The binder, a nanobody, covers a mostly helical face of a ComEA family DNA-binding protein from Mycobacteriales. Small, greasy side chains line one stretch of this face, with a tryptophan and several glutamates close by.

Target sequence: MRPRSVGCCRRTERRPTAGALGEAAAPGRVSLNSATEADLDALPGVGPVTAAAIVAWREENGPFASVEQLAEVTGIGPARLQKLTDLVVP

Starting binder: QVQLVETGGGSVQAGDSLTLSCAASERISDFRFIGWYRQVPGKEREPVAALNVGRDTPNYADSVEGRFTISRDNAKNTMYLRMSSLKPEDTAVYYCAALFRRSGRPGGFYWGQGTQVTVSS

Structure prediction before any mutation:
Amino acid sequence: MRPRSVGCCRRTERRPTAGALGEAAAPGRVSLNSATEADLDALPGVGPVTAAAIVAWREENGPFASVEQLAEVTGIGPARLQKLTDLVVP
Amino acid sequence: QVQLVETGGGSVQAGDSLTLSCAASERISDFRFIGWYRQVPGKEREPVAALNVGRDTPNYADSVEGRFTISRDNAKNTMYLRMSSLKPEDTAVYYCAALFRRSGRPGGFYWGQGTQVTVSS
């Protein structure tokens, strides 16, 4: 006894949608050290170029030690950093 | 010391095309990331286009997707931004930037001095 409607709803509800990981008010914060480019791109003020720069930075410099190190990634000025402080963690 | 020099800026009409060049003092293969940024006076620099050098994968800001193309010529140590269908909103100082491998310092991003692009309607 297996209703087909369960499988249909599971697929839609289980997969992160394009915006699910980048939502600013989500209960968890995005991890700078484990997030994908897609995860980072979903953050406010972080587009594809900035997401690529963040990943490139940590590949070259190793894991972020603090959120403040985002200021070393080009494309993230003080205003964007302040908006991101509540949304991300190392 | 890494140096980046932008050329190719100028004044053009809306709808025109323009190609910017960024000559690097180091081999492009020694950079992990290269990109173009732009700045309107009084505003923060914003990203335009970038290339992950290891994967040769371009990324573009939504505002320029489909109009701008980033490319490189490793033999000439030069990165390019071909801008087509230019709009007055594209008026800015354009900077190239690169993350240099083996910089020995956190951050490691380098900037050119910028080139002005002005698009008149």

Numbering is sequential along each chain, not by an antibody scheme. At the start, binder F33 lies over target A52, A53 and A56, while the CDR3 loop reaches toward target W57, E60, N61 and E72. Each step alters the template, meaning the best design so far. All structures and outcomes are model predictions, and experiments might show something different.

## Step 1: G107S

After G107S, predicted affinity for the target is much lower. The backbone of this CDR3 glycine hydrogen-bonds to target N61 and E72. With serine, the binder cannot be placed reliably, perhaps because this version of the loop needs glycine's flexibility.

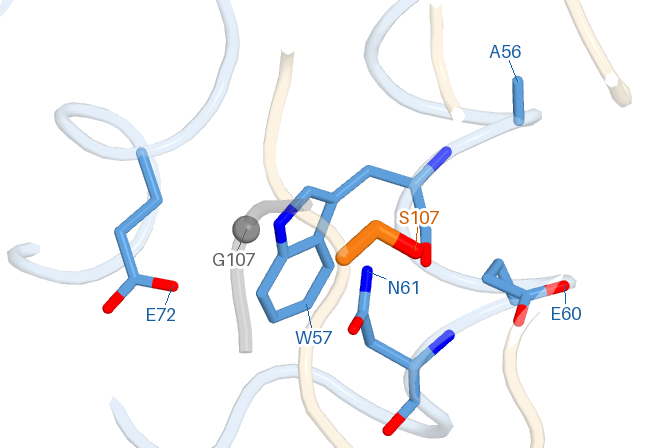
G107S laid onto the template's pose near target W57, N61 and E72, with the old residue gray, the new one orange and the target's residues blue. Dashes in these pictures mark polar contacts in a single prediction; the text counts only contacts that most of the models share.

## Step 2: F33H and F109S

F33H with F109S is likely a major setback. F33 in CDR1 covers the target's alanines, and F109 in CDR3 rests against target W57, V73 and T74. Both become more polar and no clear binding mode remains, though their effects cannot be separated here.

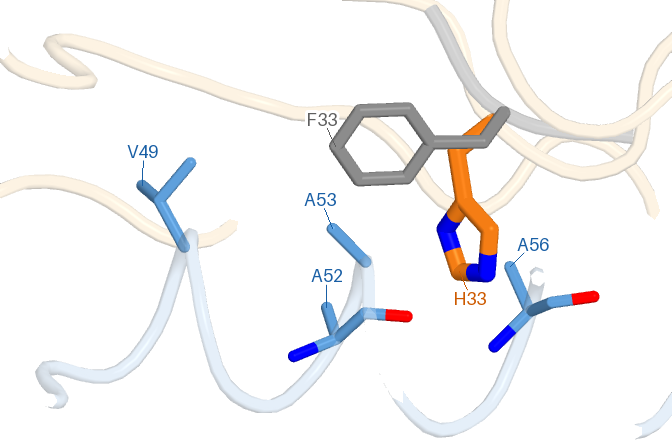
F33H overlaid on the template's pose, beside target V49, A52, A53 and A56.

## Step 3: F109V

With F109V present, the binder's hold is expected to loosen sharply. Valine keeps the position hydrophobic, yet the complex becomes uncertain. It is probably too short to span target W57, V73 and T74 as the ring does.

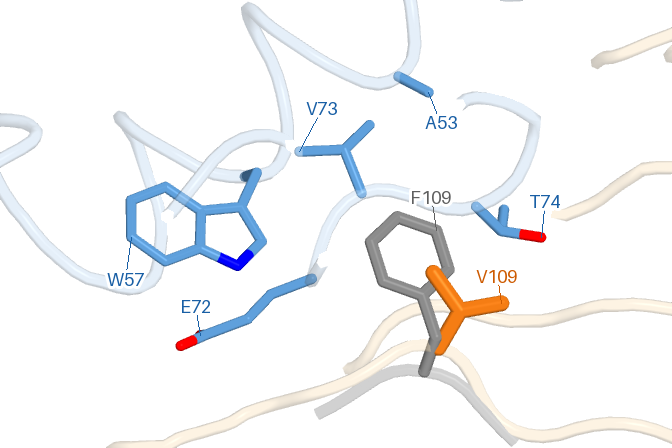
F109V overlaid on the template's pose, near target W57, V73 and T74.

## Step 4: R102G

Against the template, R102G is predicted to make a far poorer binder. This CDR3 arginine only grazes target E60, but without it the model finds no dependable fit. Losing a positive charge near a glutamate may matter, as may a floppier loop.

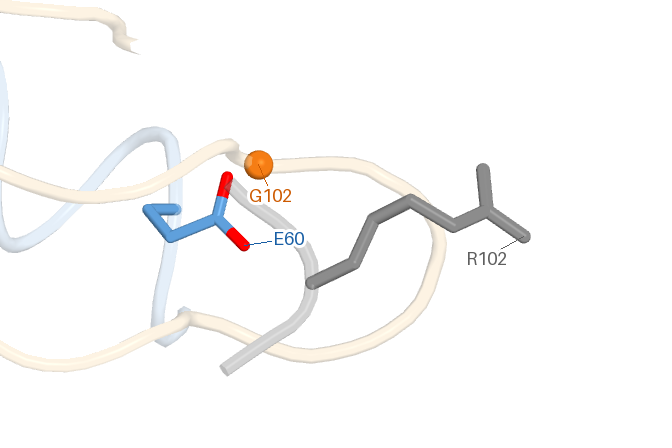
R102G overlaid on the template's pose, with target E60.

## Step 5: S103T and F109Q

Binding after S103T and F109Q is, by prediction, greatly reduced. S103 in CDR3 only brushes target E60, while glutamine at 109 brings a polar amide to a largely greasy patch. The variant has no settled pose. Step 3 makes the lost ring a suspect, but threonine could contribute.

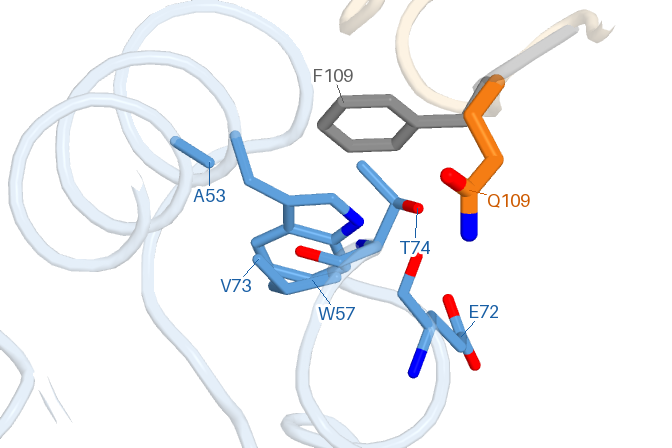
F109Q overlaid on the template's pose, near target W57, V73 and T74.

## Step 6: L99H

After L99H, computed affinity is far lower. L99 in CDR3 nestles against target A56 and E60. Histidine's rigid, polar ring may fit that helix surface poorly, and the binder's position becomes unclear.

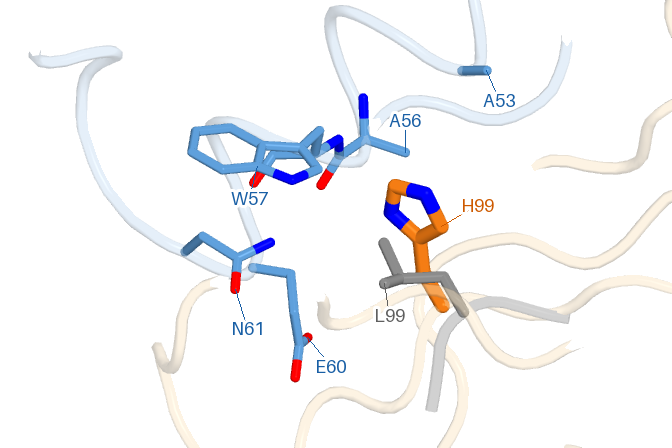
L99H with target A56, W57 and E60.

## Step 7: F100R

F100R is likely an improvement. Old and new side chains alike skim target E60, so the contacts do not explain the gain. Extra positive charge in CDR3 may suit the acidic neighborhood. R100 joins the template.

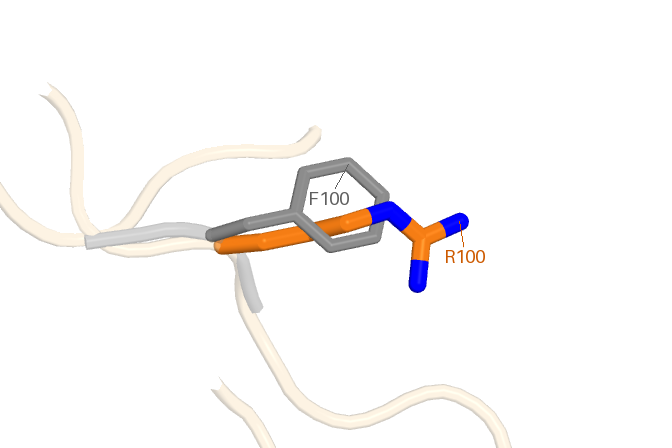
F100R, with no target residue close enough to draw.

## Step 8: D56G

With D56G in place, the binder's grip is expected to stay about the same. Neither residue at this CDR2 position keeps in contact with the target, which fits the outcome. The template retains aspartate.

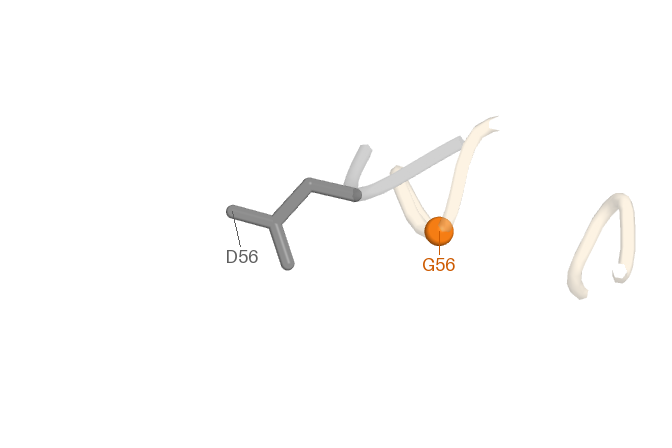
D56G, with no target residue within drawing range.

## Step 9: G108P

Relative to the template, G108P is predicted to leave a much weaker binder. G108 has no lasting target contact, yet proline leaves the docking unresolved. Its constrained backbone may distort CDR3 right beside F109.

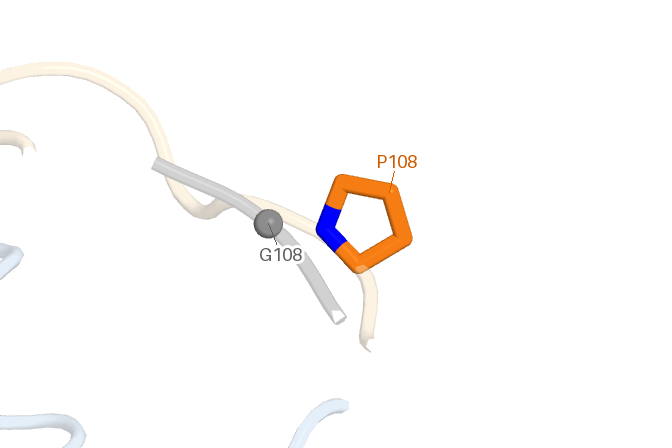
G108P overlaid on the template's pose, with no target residue near enough to show.

## Step 10: P106R and G107S

Modelled binding after P106R and G107S is sharply reduced. In the template, P106 makes no regular contact and G107 now only grazes target N61. The pair yields no trustworthy pose. It echoes step 1, but says little about arginine alone.

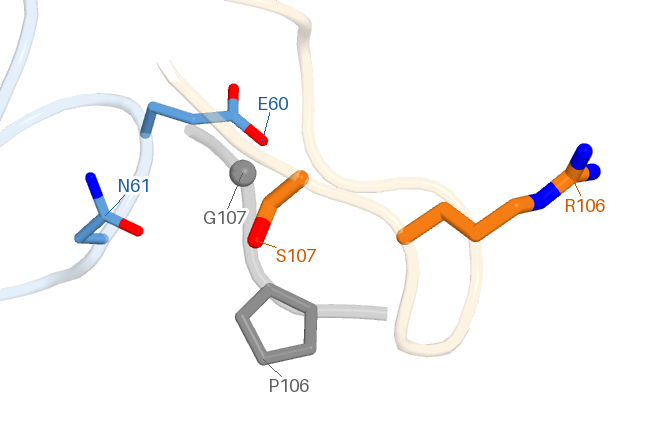
P106R and G107S overlaid on the template's pose, with target E60 and N61.

## Step 11: L99F

After L99F, predicted affinity drops steeply. Leucine here leans on target A56 and W57, and phenylalanine gives no reliable complex. Since this ring is nonpolar and also fares badly, shape may matter more than polarity at 99.

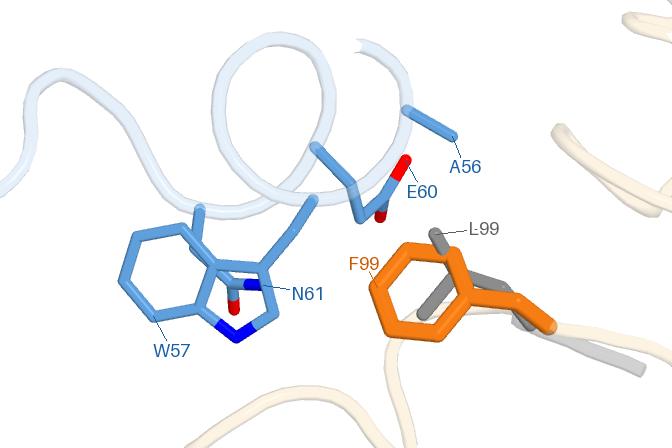
L99F with target A56, W57 and E60.

## Step 12: A50T

A50T is likely a large setback. This CDR2 alanine lightly touches target V49. Threonine adds a branch and a hydroxyl, and the binder loses its defined position, possibly for lack of room.

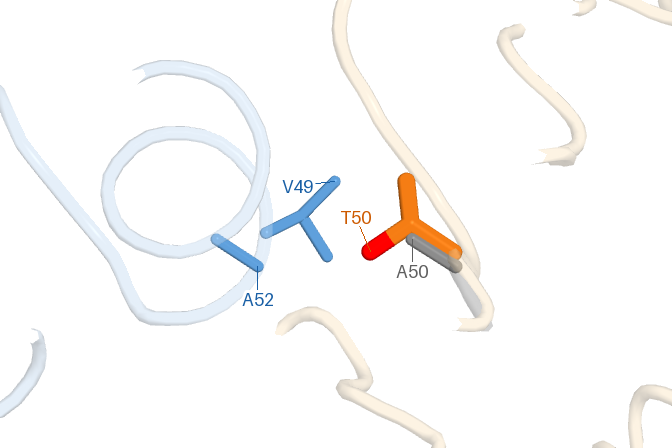
A50T overlaid on the template's pose, beside target V49 and A52.

## Step 13: N52V and P106R

Provided N52V and P106R are present, the binder's hold is predicted to tighten. In CDR2, position 52 trades a faint contact with target E59 for one with target A52, a natural neighbor for valine. In CDR3, R106 forms a salt bridge with target E72, where proline had no steady partner. Neither change is tested alone, and both enter the template.

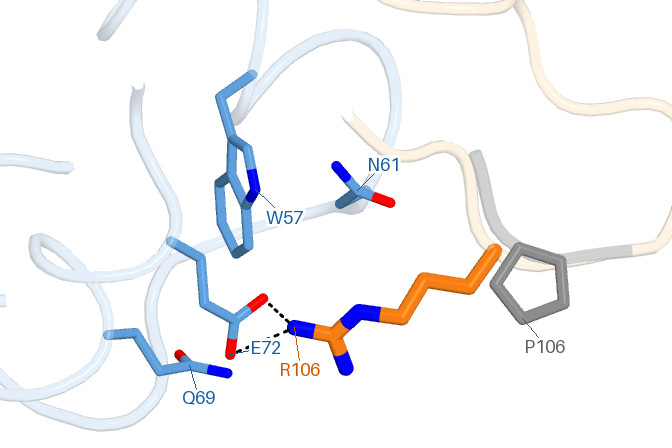
P106R with target W57, N61, Q69 and E72.

## Step 14: G107S

Against this template, G107S is predicted to make a better binder. The backbone hydrogen bond to target N61 persists, and neighboring R106 now also lies along target W57 and N61. Serine may steady the loop in a shape that seats the arginine, and it is carried forward.

The same change fares badly in steps 1 and 10. This design differs from step 10's only by N52V, so that valine appears to affect what CDR3 tolerates, though the contacts do not show how.

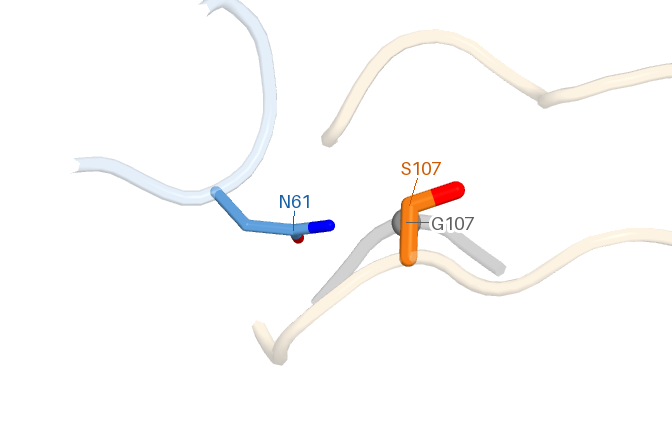
G107S with target N61.

## Step 15: S107F

Predicted binding after S107F is reduced. Phenylalanine rests against target N61, but the backbone hydrogen bond goes, as do R106's contacts with target W57, N61 and E72. A salt bridge gained between binder E44 and target R80 apparently cannot compensate. Serine stays.

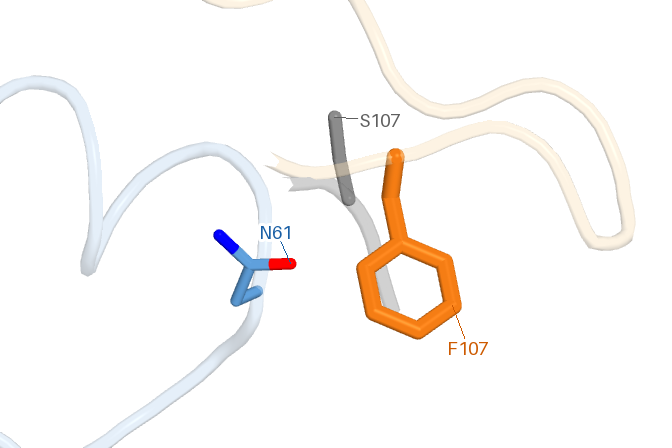
S107F with target N61.

## Step 16: L99Y

After L99Y, computed affinity is much lower. Tyrosine keeps leucine's contacts with target A56 and E60, reaches W57, and hydrogen-bonds to both the W57 backbone and N61. Meanwhile, binder R106 loses target W57, N61 and E72. The ring seems to gain its contacts at the arginine's expense. Like histidine and phenylalanine, it may simply be the wrong shape here.

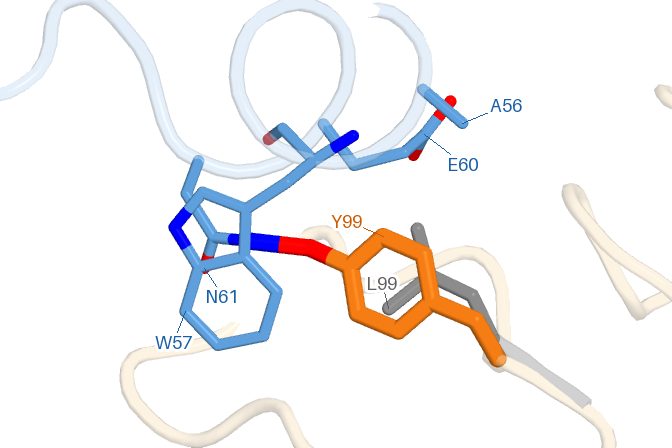
L99Y with target A56, W57, E60 and N61.

## Step 17: P58T

P58T is likely a wash. Neither proline nor threonine at this CDR2 position engages the target consistently. A salt bridge appears between binder R55 and target E59 without a clear predicted benefit, so the template keeps proline.

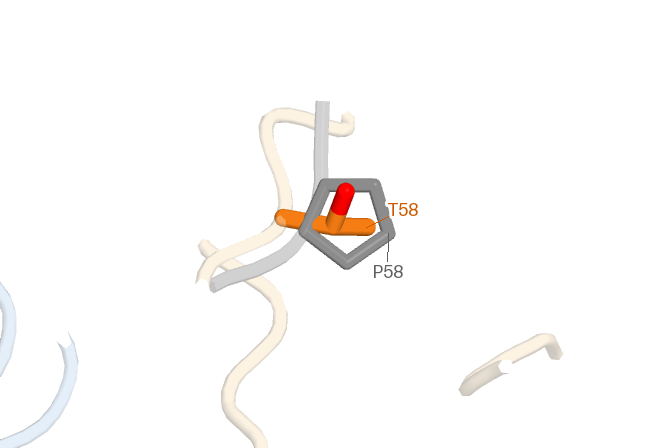
P58T, with no target residue close enough to draw.

## Step 18: A50V

With A50V present, the binder's hold is expected to loosen greatly. Valine presses on target V49 where alanine only brushes it, yet closer contact does not help. Together with A50T, this suggests that a larger, branched side chain crowds the site.

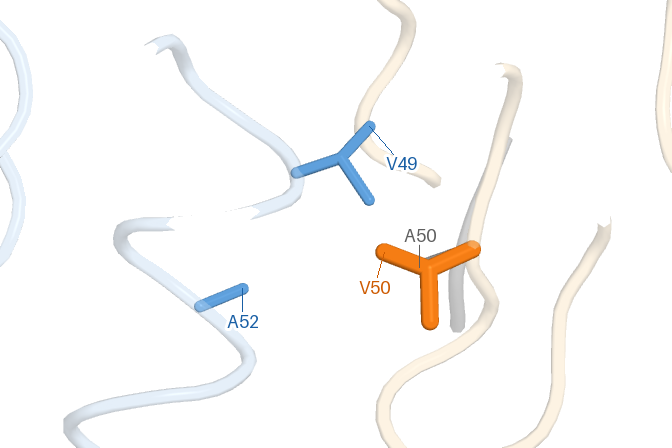
A50V beside target V49 and A52.

## What the target wants

The best design is the one from step 14, carrying N52V, F100R, P106R and G107S. It is predicted to bind far better than the start, with moderate confidence in the modelled interface.

Final binder: QVQLVETGGGSVQAGDSLTLSCAASERISDFRFIGWYRQVPGKEREPVAALVVGRDTPNYADSVEGRFTISRDNAKNTMYLRMSSLKPEDTAVYYCAALRRRSGRRSGFYWGQGTQVTVSS

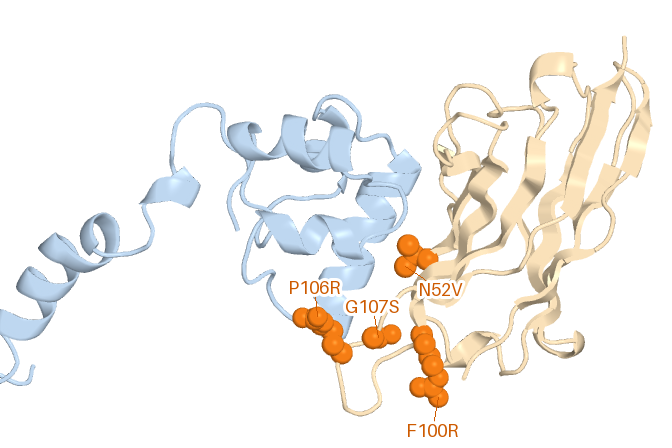
The final complex, with the target pale blue, the binder pale orange and side chains that differ from the start as orange spheres.

The predictions favor a well-fitted hydrophobic center. Binder F33 covers target A52, A53 and A56, and L99 meets A56 and E60. F109 sits against target V73 and T74, with framework Y37 and W111 also at T74, while binder P47 and N59 meet target V49. The preferred residues are phenylalanine at 109, leucine at 99 and a small alanine at 50.

Around that center, they favor arginines facing the target's glutamates. Binder R32 pairs with E59 and E60, R55 with E37, R101 with E60 and R106 with E72. R102 adds a backbone hydrogen bond to E60, and arginine is also preferred at 100. Position 107 does best with a small residue whose backbone can bond to target N61, and serine is favored there when V52 and R106 are both present.

The changes to avoid are rings at 99, branched side chains at 50, a smaller residue at 109, glycine at 102, proline at 108 and bulk at 107. In these models, a new contact is a poor trade when R106 loses its seat.